# Designing a nanobody against a stress-response A/B barrel protein

The target is the stress-response A/B barrel domain-containing protein of Pleurotus ostreatus.

Target sequence: MTYIHFALSKFKPEVDAAAKDAIFQKAGELVKQLDVPGLIRVHAGPPADPTYAGGYEFALTAEFEDIRGFQAYLPHPAHIKLLKLTKGLTIPSSLISYQIDTSKKVAAKL

Starting nanobody, numbered sequentially rather than by an antibody scheme: DVQLQASGGGSVQAGGSLRLSCVASQNVSSFITLGWYRQVPGSQRERVALILLDFTLYAGSVEGRFTISRDNAKNSIYLQMNNLKPEDSAVYYCRAGRGKAYWGQGTQVTVSS

Here is the predicted structure of the unmutated complex.
Amino acid sequence: MTYIHFALSKFKPEVDAAAKDAIFQKAGELVKQLDVPGLIRVHAGPPADPTYAGGYEFALTAEFEDIRGFQAYLPHPAHIKLLKLTKGLTIPSSLISYQIDTSKKVAAKL
Amino acid sequence: DVQLQASGGGSVQAGGSLRLSCVASQNVSSFITLGWYRQVPGSQRERVALILLDFTLYAGSVEGRFTISRDNAKNSIYLQMNNLKPEDSAVYYCRAGRGKAYWGQGTQVTVSS
């Protein structure tokens, strides 16, 4: 039984290909720094196939043993840096934050 | 139109240091990316170091030896290159990005054994 978090965003038009490449390299470094108790796996990246991605270009998914892992993730310094990395470069109204709790009722969003 | 002027290249023995400078004609804080790329003849330009907003990134081959920085008051970016190796020999280019990319002219770095 797990608690699964998804975050998706669209980049602003002024974010060019070189900036996107740098964003994903830095995001990859930051997710490796998430030493959160109960974190099972985490990935961040662009869509493998953008055709049906609805214009979304950044996605992060993180799976935890339970909601307590997610709660510890939220203030974690690497997560705060991920938020800073994306905040100025994505369209704020595009943000999707979505959680699945496979053990019980759906937990609150971010 | 943004103009970038790179300087600081030269010849140095392995283990030595150089500091590259790049002066922009506009405020460097207005760019999403500021960086240094390098190129050897016959190869593509490769990213060496980049400032992405407040974050820095480095090529694995230079991490721990090179430091990128900027000085907003001087509209400049810098590359401090320490413990230079022969494989660091290349033409170095500064780049600034905001929707479009702007490139400086190259400055040659030559590291001899």

Every structure and outcome here is a computed prediction, not a laboratory measurement.

## 1. F55I+L57W

Does F55I+L57W help or harm binding?

Prediction: It harms it greatly.

In the starting binder's CDR2, Phe55 rests against the target's Lys26, Lys81, Lys84 and Leu85, while Leu57 lies on Ala22, Gln25 and Lys26. The variant cannot be placed on the target with confidence. Losing a broad ring at 55 or adding bulk at 57 could each be responsible. The starting design remains the parent sequence, the best so far and the base for further mutations.

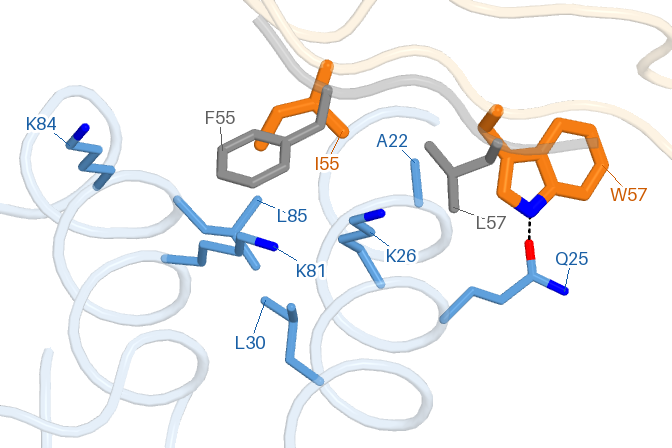
F55I+L57W near target Ala22, Lys26, Lys84 and Leu85, with old side chains gray, new ones orange and target residues blue. Only one of the repeated predictions is pictured each time, with dashes for its possible hydrogen bonds; the text counts only contacts that most of the models share.

## 2. L52I

Would L52I hurt the binder's grip?

Prediction: Yes, it would weaken it.

Leu52, in CDR2, covers a nonpolar patch of target helix formed by Ala19, Ala22 and Ile23. Isoleucine keeps these contacts and adds the target's Leu89, while binder Leu53 reaches target Leu85. The added contacts do not explain the decline, and Leu52 stays.

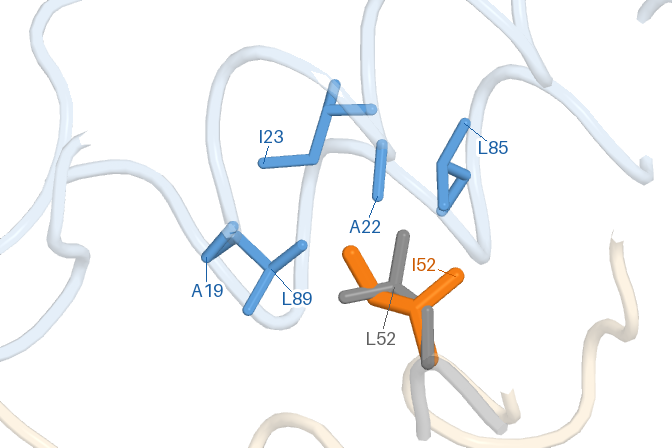
L52I with target Ala19, Ala22, Ile23 and Leu89.

## 3. L52P+G99W

How does L52P+G99W fare against the parent sequence?

Prediction: It fares far worse.

The parent's Gly99, in CDR3, forms a backbone-to-backbone hydrogen bond with the target's Glu14. With both this position and Leu52 changed, no reliable binding arrangement emerges. Proline may distort CDR2, and tryptophan may crowd a spot suited to glycine. Neither is kept.

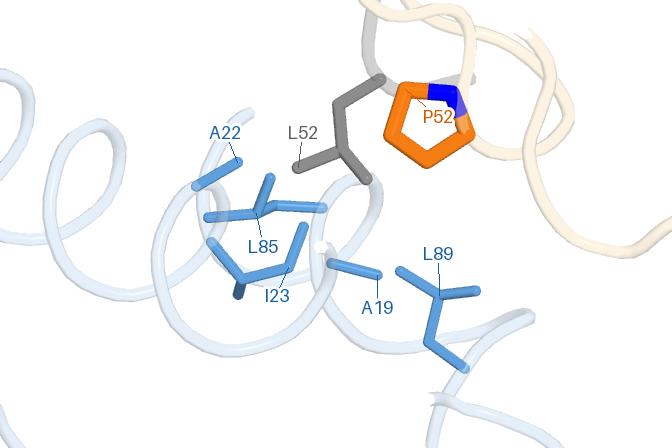
L52P with target Ala19, Ala22 and Ile23.

## 4. L52M+G99V

Is L52M+G99V a help or a hindrance to binding?

Prediction: A severe hindrance.

Met52 keeps leucine's contacts and adds target Leu89. Val99 preserves the backbone bond to target Glu14 and also presses against that residue. The only contact lost is between Ile32, in the binder's CDR1, and target Val15, which hardly explains so large a drop. Backbone strain at 99 is possible, but the mutations cannot be separated, and both are discarded.

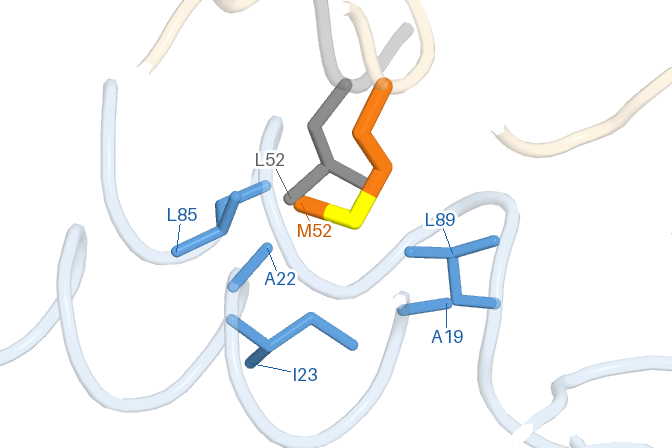
L52M with target Ala19, Ala22, Ile23 and Leu89.

## 5. Y58R+G99P

Would Y58R+G99P loosen the binder's hold?

Prediction: Yes, greatly.

In CDR2, Arg58 only grazes the target's Gln25, as tyrosine did. Pro99 lies against target Glu14 and Asp16, but the backbone hydrogen bond disappears, as does binder Ile32's contact with target Val15. Proline lacks an amide hydrogen and restricts the backbone, making it a plausible culprit, though Arg58 may contribute. The parent sequence stands.

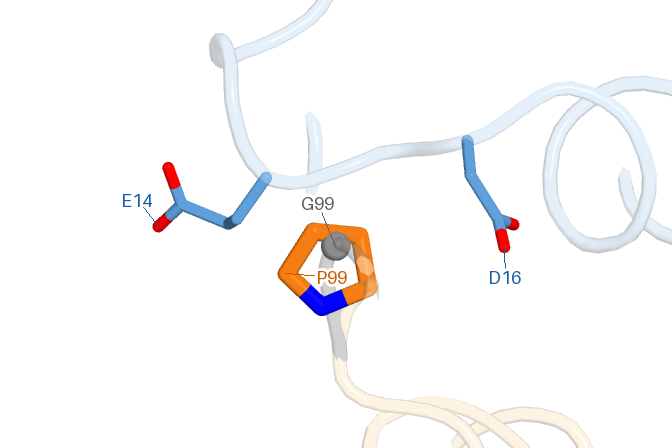
G99P with target Glu14 and Asp16.

## 6. L53K

How does L53K compare with the parent sequence?

Prediction: About equally.

Leu53, in CDR2, touches the target's Leu89. Lysine keeps that contact and adds hydrogen bonds to the backbone of target Lys84 and Lys87, where a helix gives way to a loop. The site evidently accepts a polar group, but placing a flexible, positive side chain near two lysines may cancel the benefit. Leu53 stays.

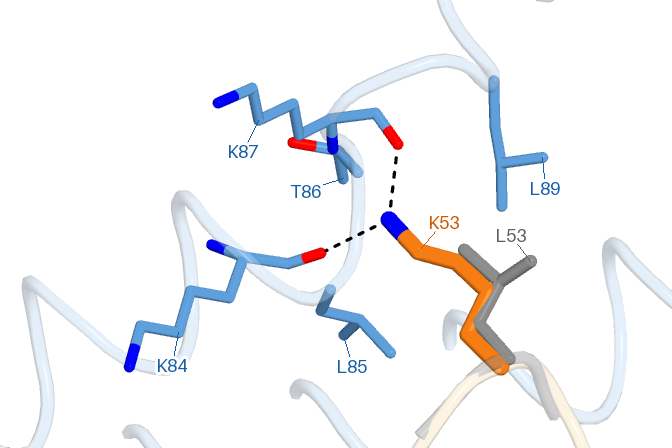
L53K with target Lys84, Lys87 and Leu89.

## 7. L52N+L57F

Does L52N+L57F strengthen or weaken binding?

Prediction: It weakens it sharply.

Both parental leucines lie against the target helix that carries Ala22, and without them the binder finds no dependable placement. Asparagine is an unlikely partner for the nonpolar patch under 52, and phenylalanine may be too bulky at 57. Either could be decisive, and neither is retained.

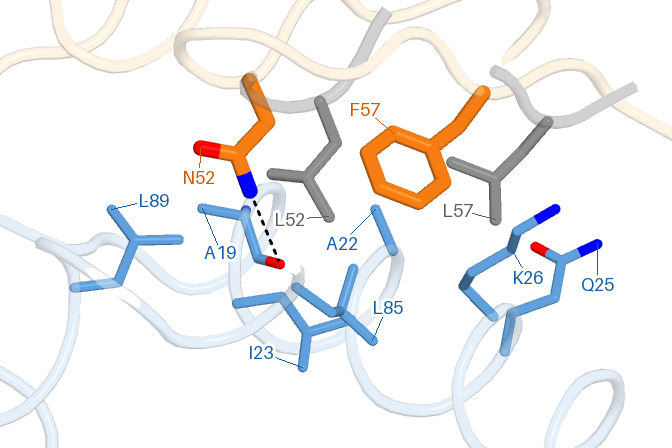
L52N+L57F with target Ala19, Ala22, Ile23, Gln25 and Lys26.

## 8. L57V

Would L57V hurt the binder's grip?

Prediction: No, it would improve it.

Valine touches the same target residues as leucine: Ala22, Gln25 and Lys26. Binder Leu52 gains target Leu89, although binder Ile32 loses target Val15 and binder Glu63 comes near the like-charged target Glu29. The shorter side chain may let CDR2 settle more comfortably against the helix. This variant becomes the parent sequence.

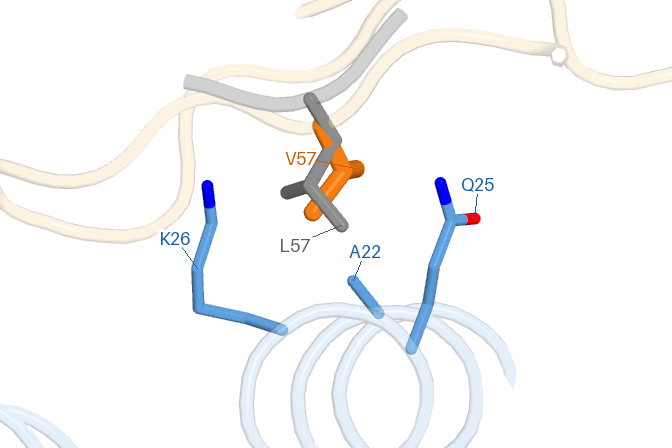
L57V with target Ala22, Gln25 and Lys26.

## 9. T33M+Y58H

How does T33M+Y58H fare against the new parent sequence?

Prediction: Far worse.

Thr33, in CDR1, sits on the target's Ala19, and methionine extends to Ala18 as well. The backbone of Tyr58 now hydrogen-bonds to target Gln25, and His58 preserves that bond. The binder's framework residue Arg47 gains target Ala22. These contacts leave the decline unexplained, and both mutations are dropped.

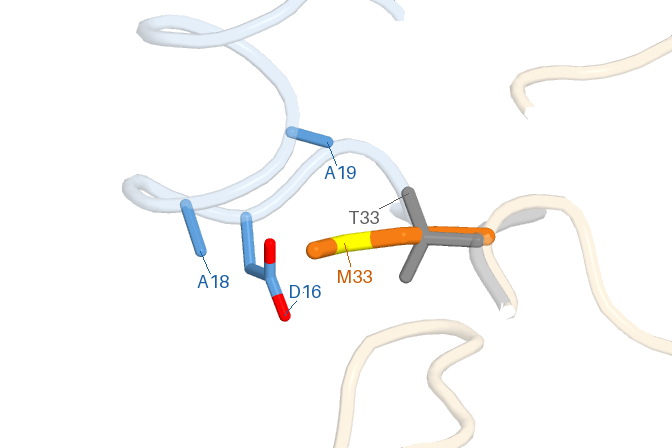
T33M with target Asp16, Ala18 and Ala19.

## 10. V57Y+Y58T

Does V57Y+Y58T help or harm binding?

Prediction: It does considerable harm.

Tyr57 hydrogen-bonds to the backbone of target Ala22 and touches Ala22 and Gln25, but gives up Lys26. Thr58 has no lasting target contact. Binder Arg47 loses its salt bridge to target Asp21, and binder Phe55 loses target Lys81. The Glu63 (binder) and Glu29 (target) charges separate, without rescuing the variant. These scattered changes suggest a shifted binder, perhaps pushed by the ring at 57. The parent sequence is unchanged.

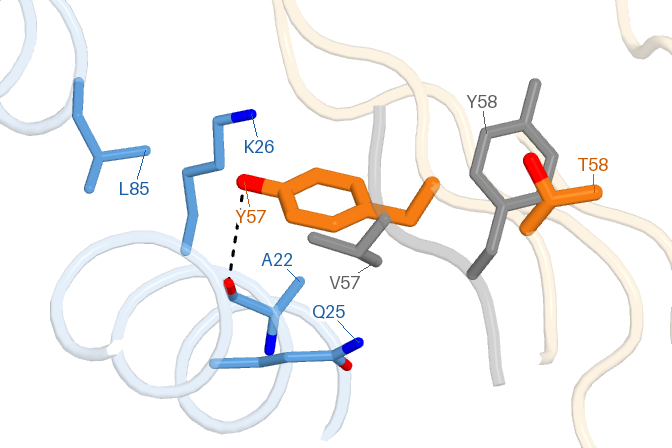
V57Y+Y58T with target Ala22, Gln25 and Lys26.

## 11. I32T

Would I32T weaken the binder's hold?

Prediction: Yes, it would.

Binder Ile32 fits against the target's loop residues Glu14 and Leu89. Threonine, smaller and more polar, merely brushes these and Val15. This lone mutation suggests that the position needs enough nonpolar surface to reach both loops, so Ile32 stays.

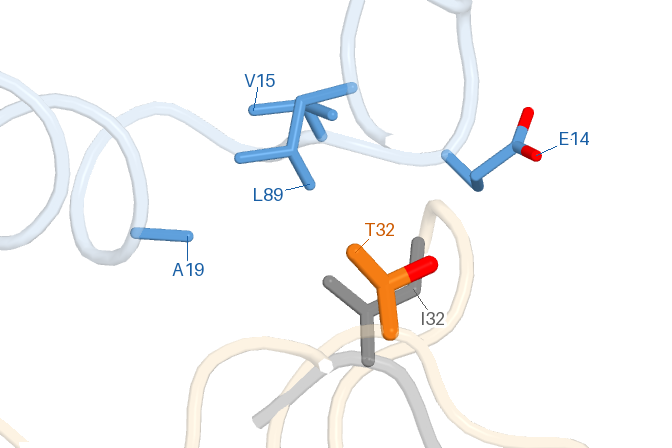
I32T with target Glu14, Val15 and Leu89.

## 12. R98Y

How does R98Y measure up to the parent sequence?

Prediction: It does about as well.

Arg98, in CDR3, makes only glancing contact with the target's Glu14, whereas tyrosine lies against it. The closer contact may be offset by losing a positive charge near the glutamate. Arg98 is retained.

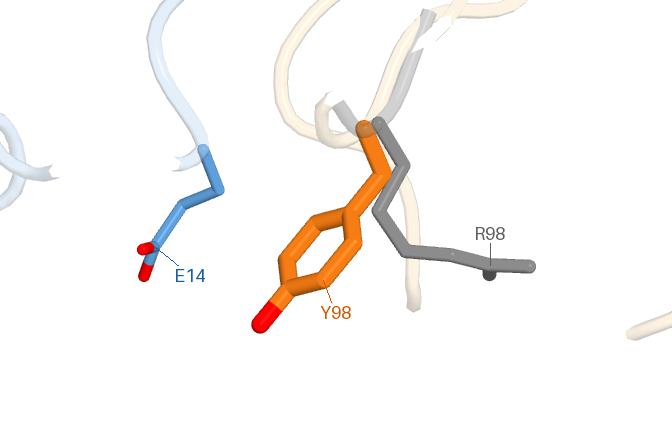
R98Y with target Glu14.

## 13. I32Y+Y58L

Is I32Y+Y58L good or bad for binding?

Prediction: Bad for it.

Tyr32 keeps target Glu14 but trades Leu89 for Lys12. Leu58 preserves the backbone bond to target Gln25. Binder Arg47 gains target Ala22, while binder Leu52 loses Leu89. Two nonpolar contacts with the target's Leu89 are therefore gone, a plausible cost, although the change at 58 may also matter. Neither mutation is carried forward.

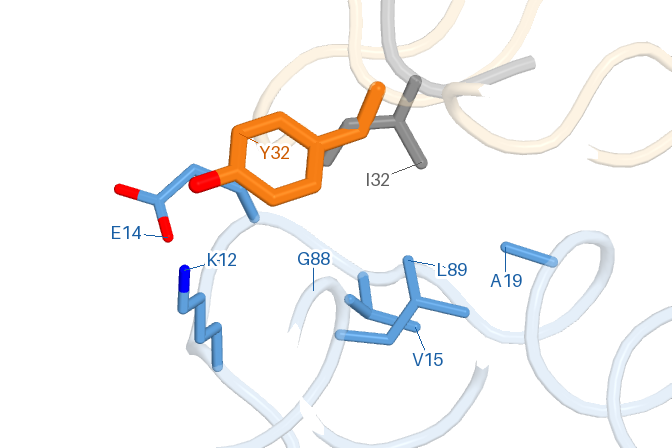
I32Y with target Lys12, Glu14 and Leu89.

## 14. L53N+D54E

Would L53N+D54E hurt the binder's grip?

Prediction: No, it would tighten it.

Asn53 exchanges leucine's contact with target Leu89 for hydrogen bonds to the backbone of target Lys84, Leu85 and Lys87. Its small, neutral amide seems suited to a helix end, where backbone groups lack partners. Next door in CDR2, Asp54 had no stable contact, but the longer Glu54 reaches the oppositely charged Lys84. Binder Ile32 regains target Val15, while binder Leu52 loses target Ala22. The credit belongs to the pair, and both join the parent sequence.

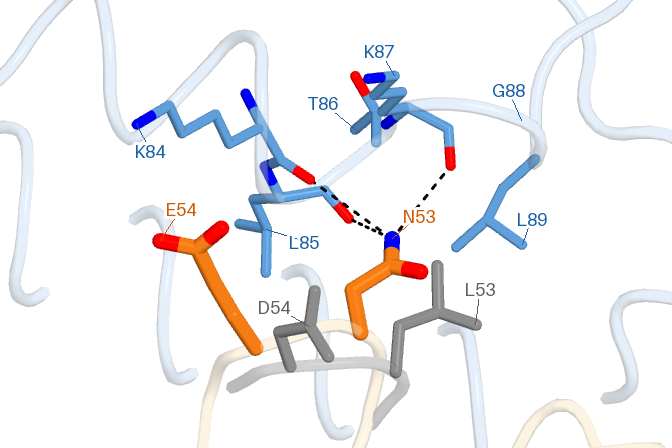
L53N+D54E with target Lys84, Leu85, Lys87 and Leu89.

## 15. L52G

How does L52G fare against this parent sequence?

Prediction: Much worse.

Leu52 now touches target Ala19, Ile23 and Leu89, and glycine holds none of them. Binder Asn53 also loses its bonds to target Lys84 and Leu85, and binder Ile32 loses target Val15. New contacts from binder Leu50 to target Ala18 and binder Phe55 to target Ala22 do not compensate. The side chain at 52 appears both to fill the patch and to position its neighbors. Leu52 stays.

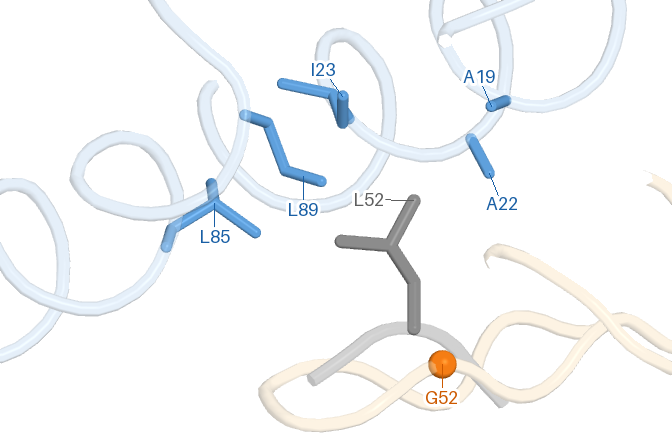
L52G with target Ala19, Ile23 and Leu89.

## 16. V28I+L52I

Does V28I+L52I help or harm binding?

Prediction: It helps.

Position 28, in CDR1, has no consistent target contact with either side chain. Ile52 touches target Ala19, Ile23 and Leu89 just as leucine did, and binder Arg98 now lies against target Glu14. L52I alone was unfavorable in variant 2, so the gain may come from an indirect effect of Ile28 or from the altered surroundings at 53, 54 and 57. The contacts cannot settle which. Both mutations enter the parent sequence.

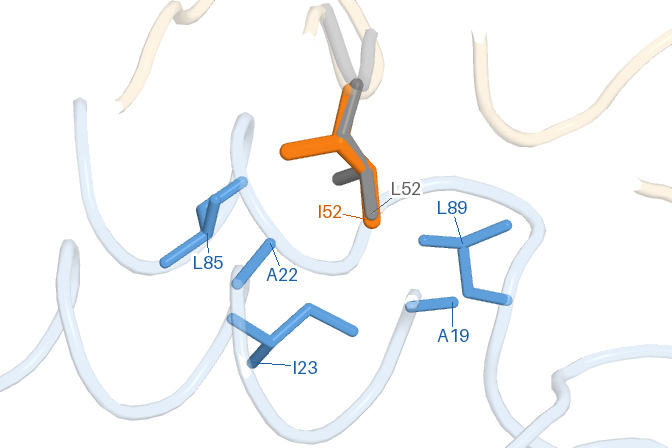
L52I with target Ala19, Ile23 and Leu89.

## 17. L50V+V57A

Would L50V+V57A loosen the binder's hold?

Prediction: Yes, it would.

In CDR2, Leu50 skims the target's Ala18 and Ala22, while Val50 settles on Ala22. Ala57 keeps Ala22 but no longer reaches target Gln25 or Lys26. Alanine may be too small here, though Val50 could share responsibility. The parent sequence stands.

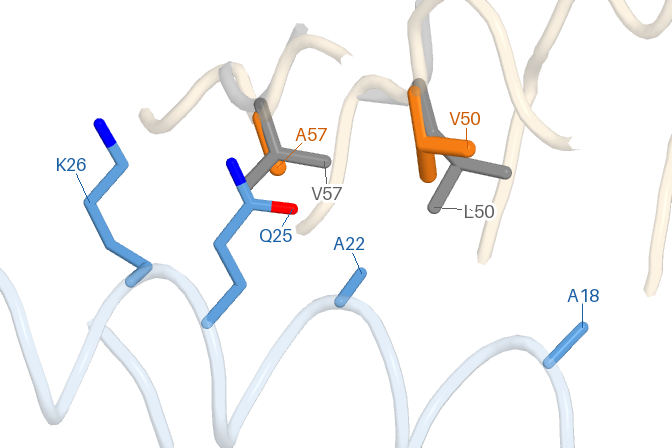
L50V+V57A with target Ala18, Ala22, Gln25 and Lys26.

## 18. N53F

How does N53F compare with the parent sequence?

Prediction: It fares far worse.

Phenylalanine touches target Leu89 but cannot make asparagine's hydrogen bonds to the backbone of target Lys84, Leu85 and Lys87. Binder Glu54 also loses Lys84. The lost bonds, perhaps together with the ring's bulk, are the likely cause, and Asn53 stays.

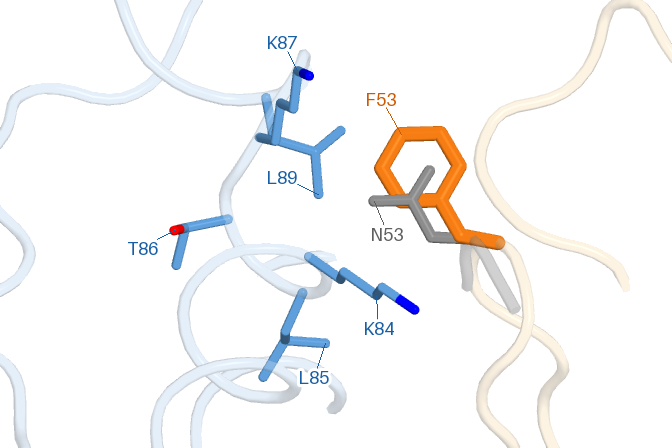
N53F with target Lys84, Leu85, Lys87 and Leu89.

## The resulting design

The best design is variant 16, which differs from the start by V28I+L52I+L53N+D54E+L57V. It is predicted to bind far better than the starting nanobody, with a confidently modelled interface.

Final sequence: DVQLQASGGGSVQAGGSLRLSCVASQNISSFITLGWYRQVPGSQRERVALIINEFTVYAGSVEGRFTISRDNAKNSIYLQMNNLKPEDSAVYYCRAGRGKAYWGQGTQVTVSS

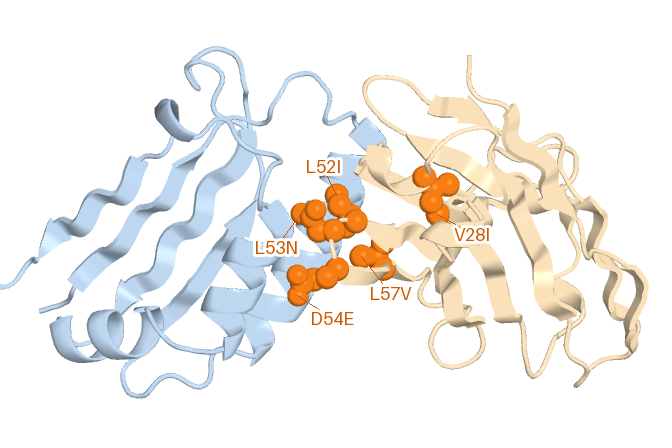
The final complex, with the target pale blue, the binder pale orange and side chains that differ from the start as orange spheres.

## What this target wants from a binder

The predictions favor an interface carried by CDR2. Binder position 52 suits a branched nonpolar side chain against target Ala19, Ile23 and Leu89, with leucine or isoleucine preferred according to context. Position 57 suits a compact valine on target Ala22, Gln25 and Lys26. Asn53 and Glu54 are favored together at the helix end around target Lys84. Phe55 spans both target helices, and the backbones of binder Thr56 and Tyr58 bond to target Lys26 and Gln25.

Around this core, the modelled binder uses nonpolar Ile32 against target Glu14, Val15 and Leu89, and small Thr33 on target Ala19. Its Arg47, Arg95 and Arg98 form salt bridges with target Asp21, Asp16 and Glu14, respectively, and Gly99 bonds to the backbone of Glu14.

The clearest things to avoid are glycine at 52, phenylalanine at 53 and threonine at 32. Aromatic rings at 57 and replacements of Tyr58 or Gly99 also accompany poorer predictions, but only in paired mutations, so those warnings are less certain. Extra contacts alone do not reliably improve predicted binding, and a mutation that loses in one parent sequence may deserve another try in the next.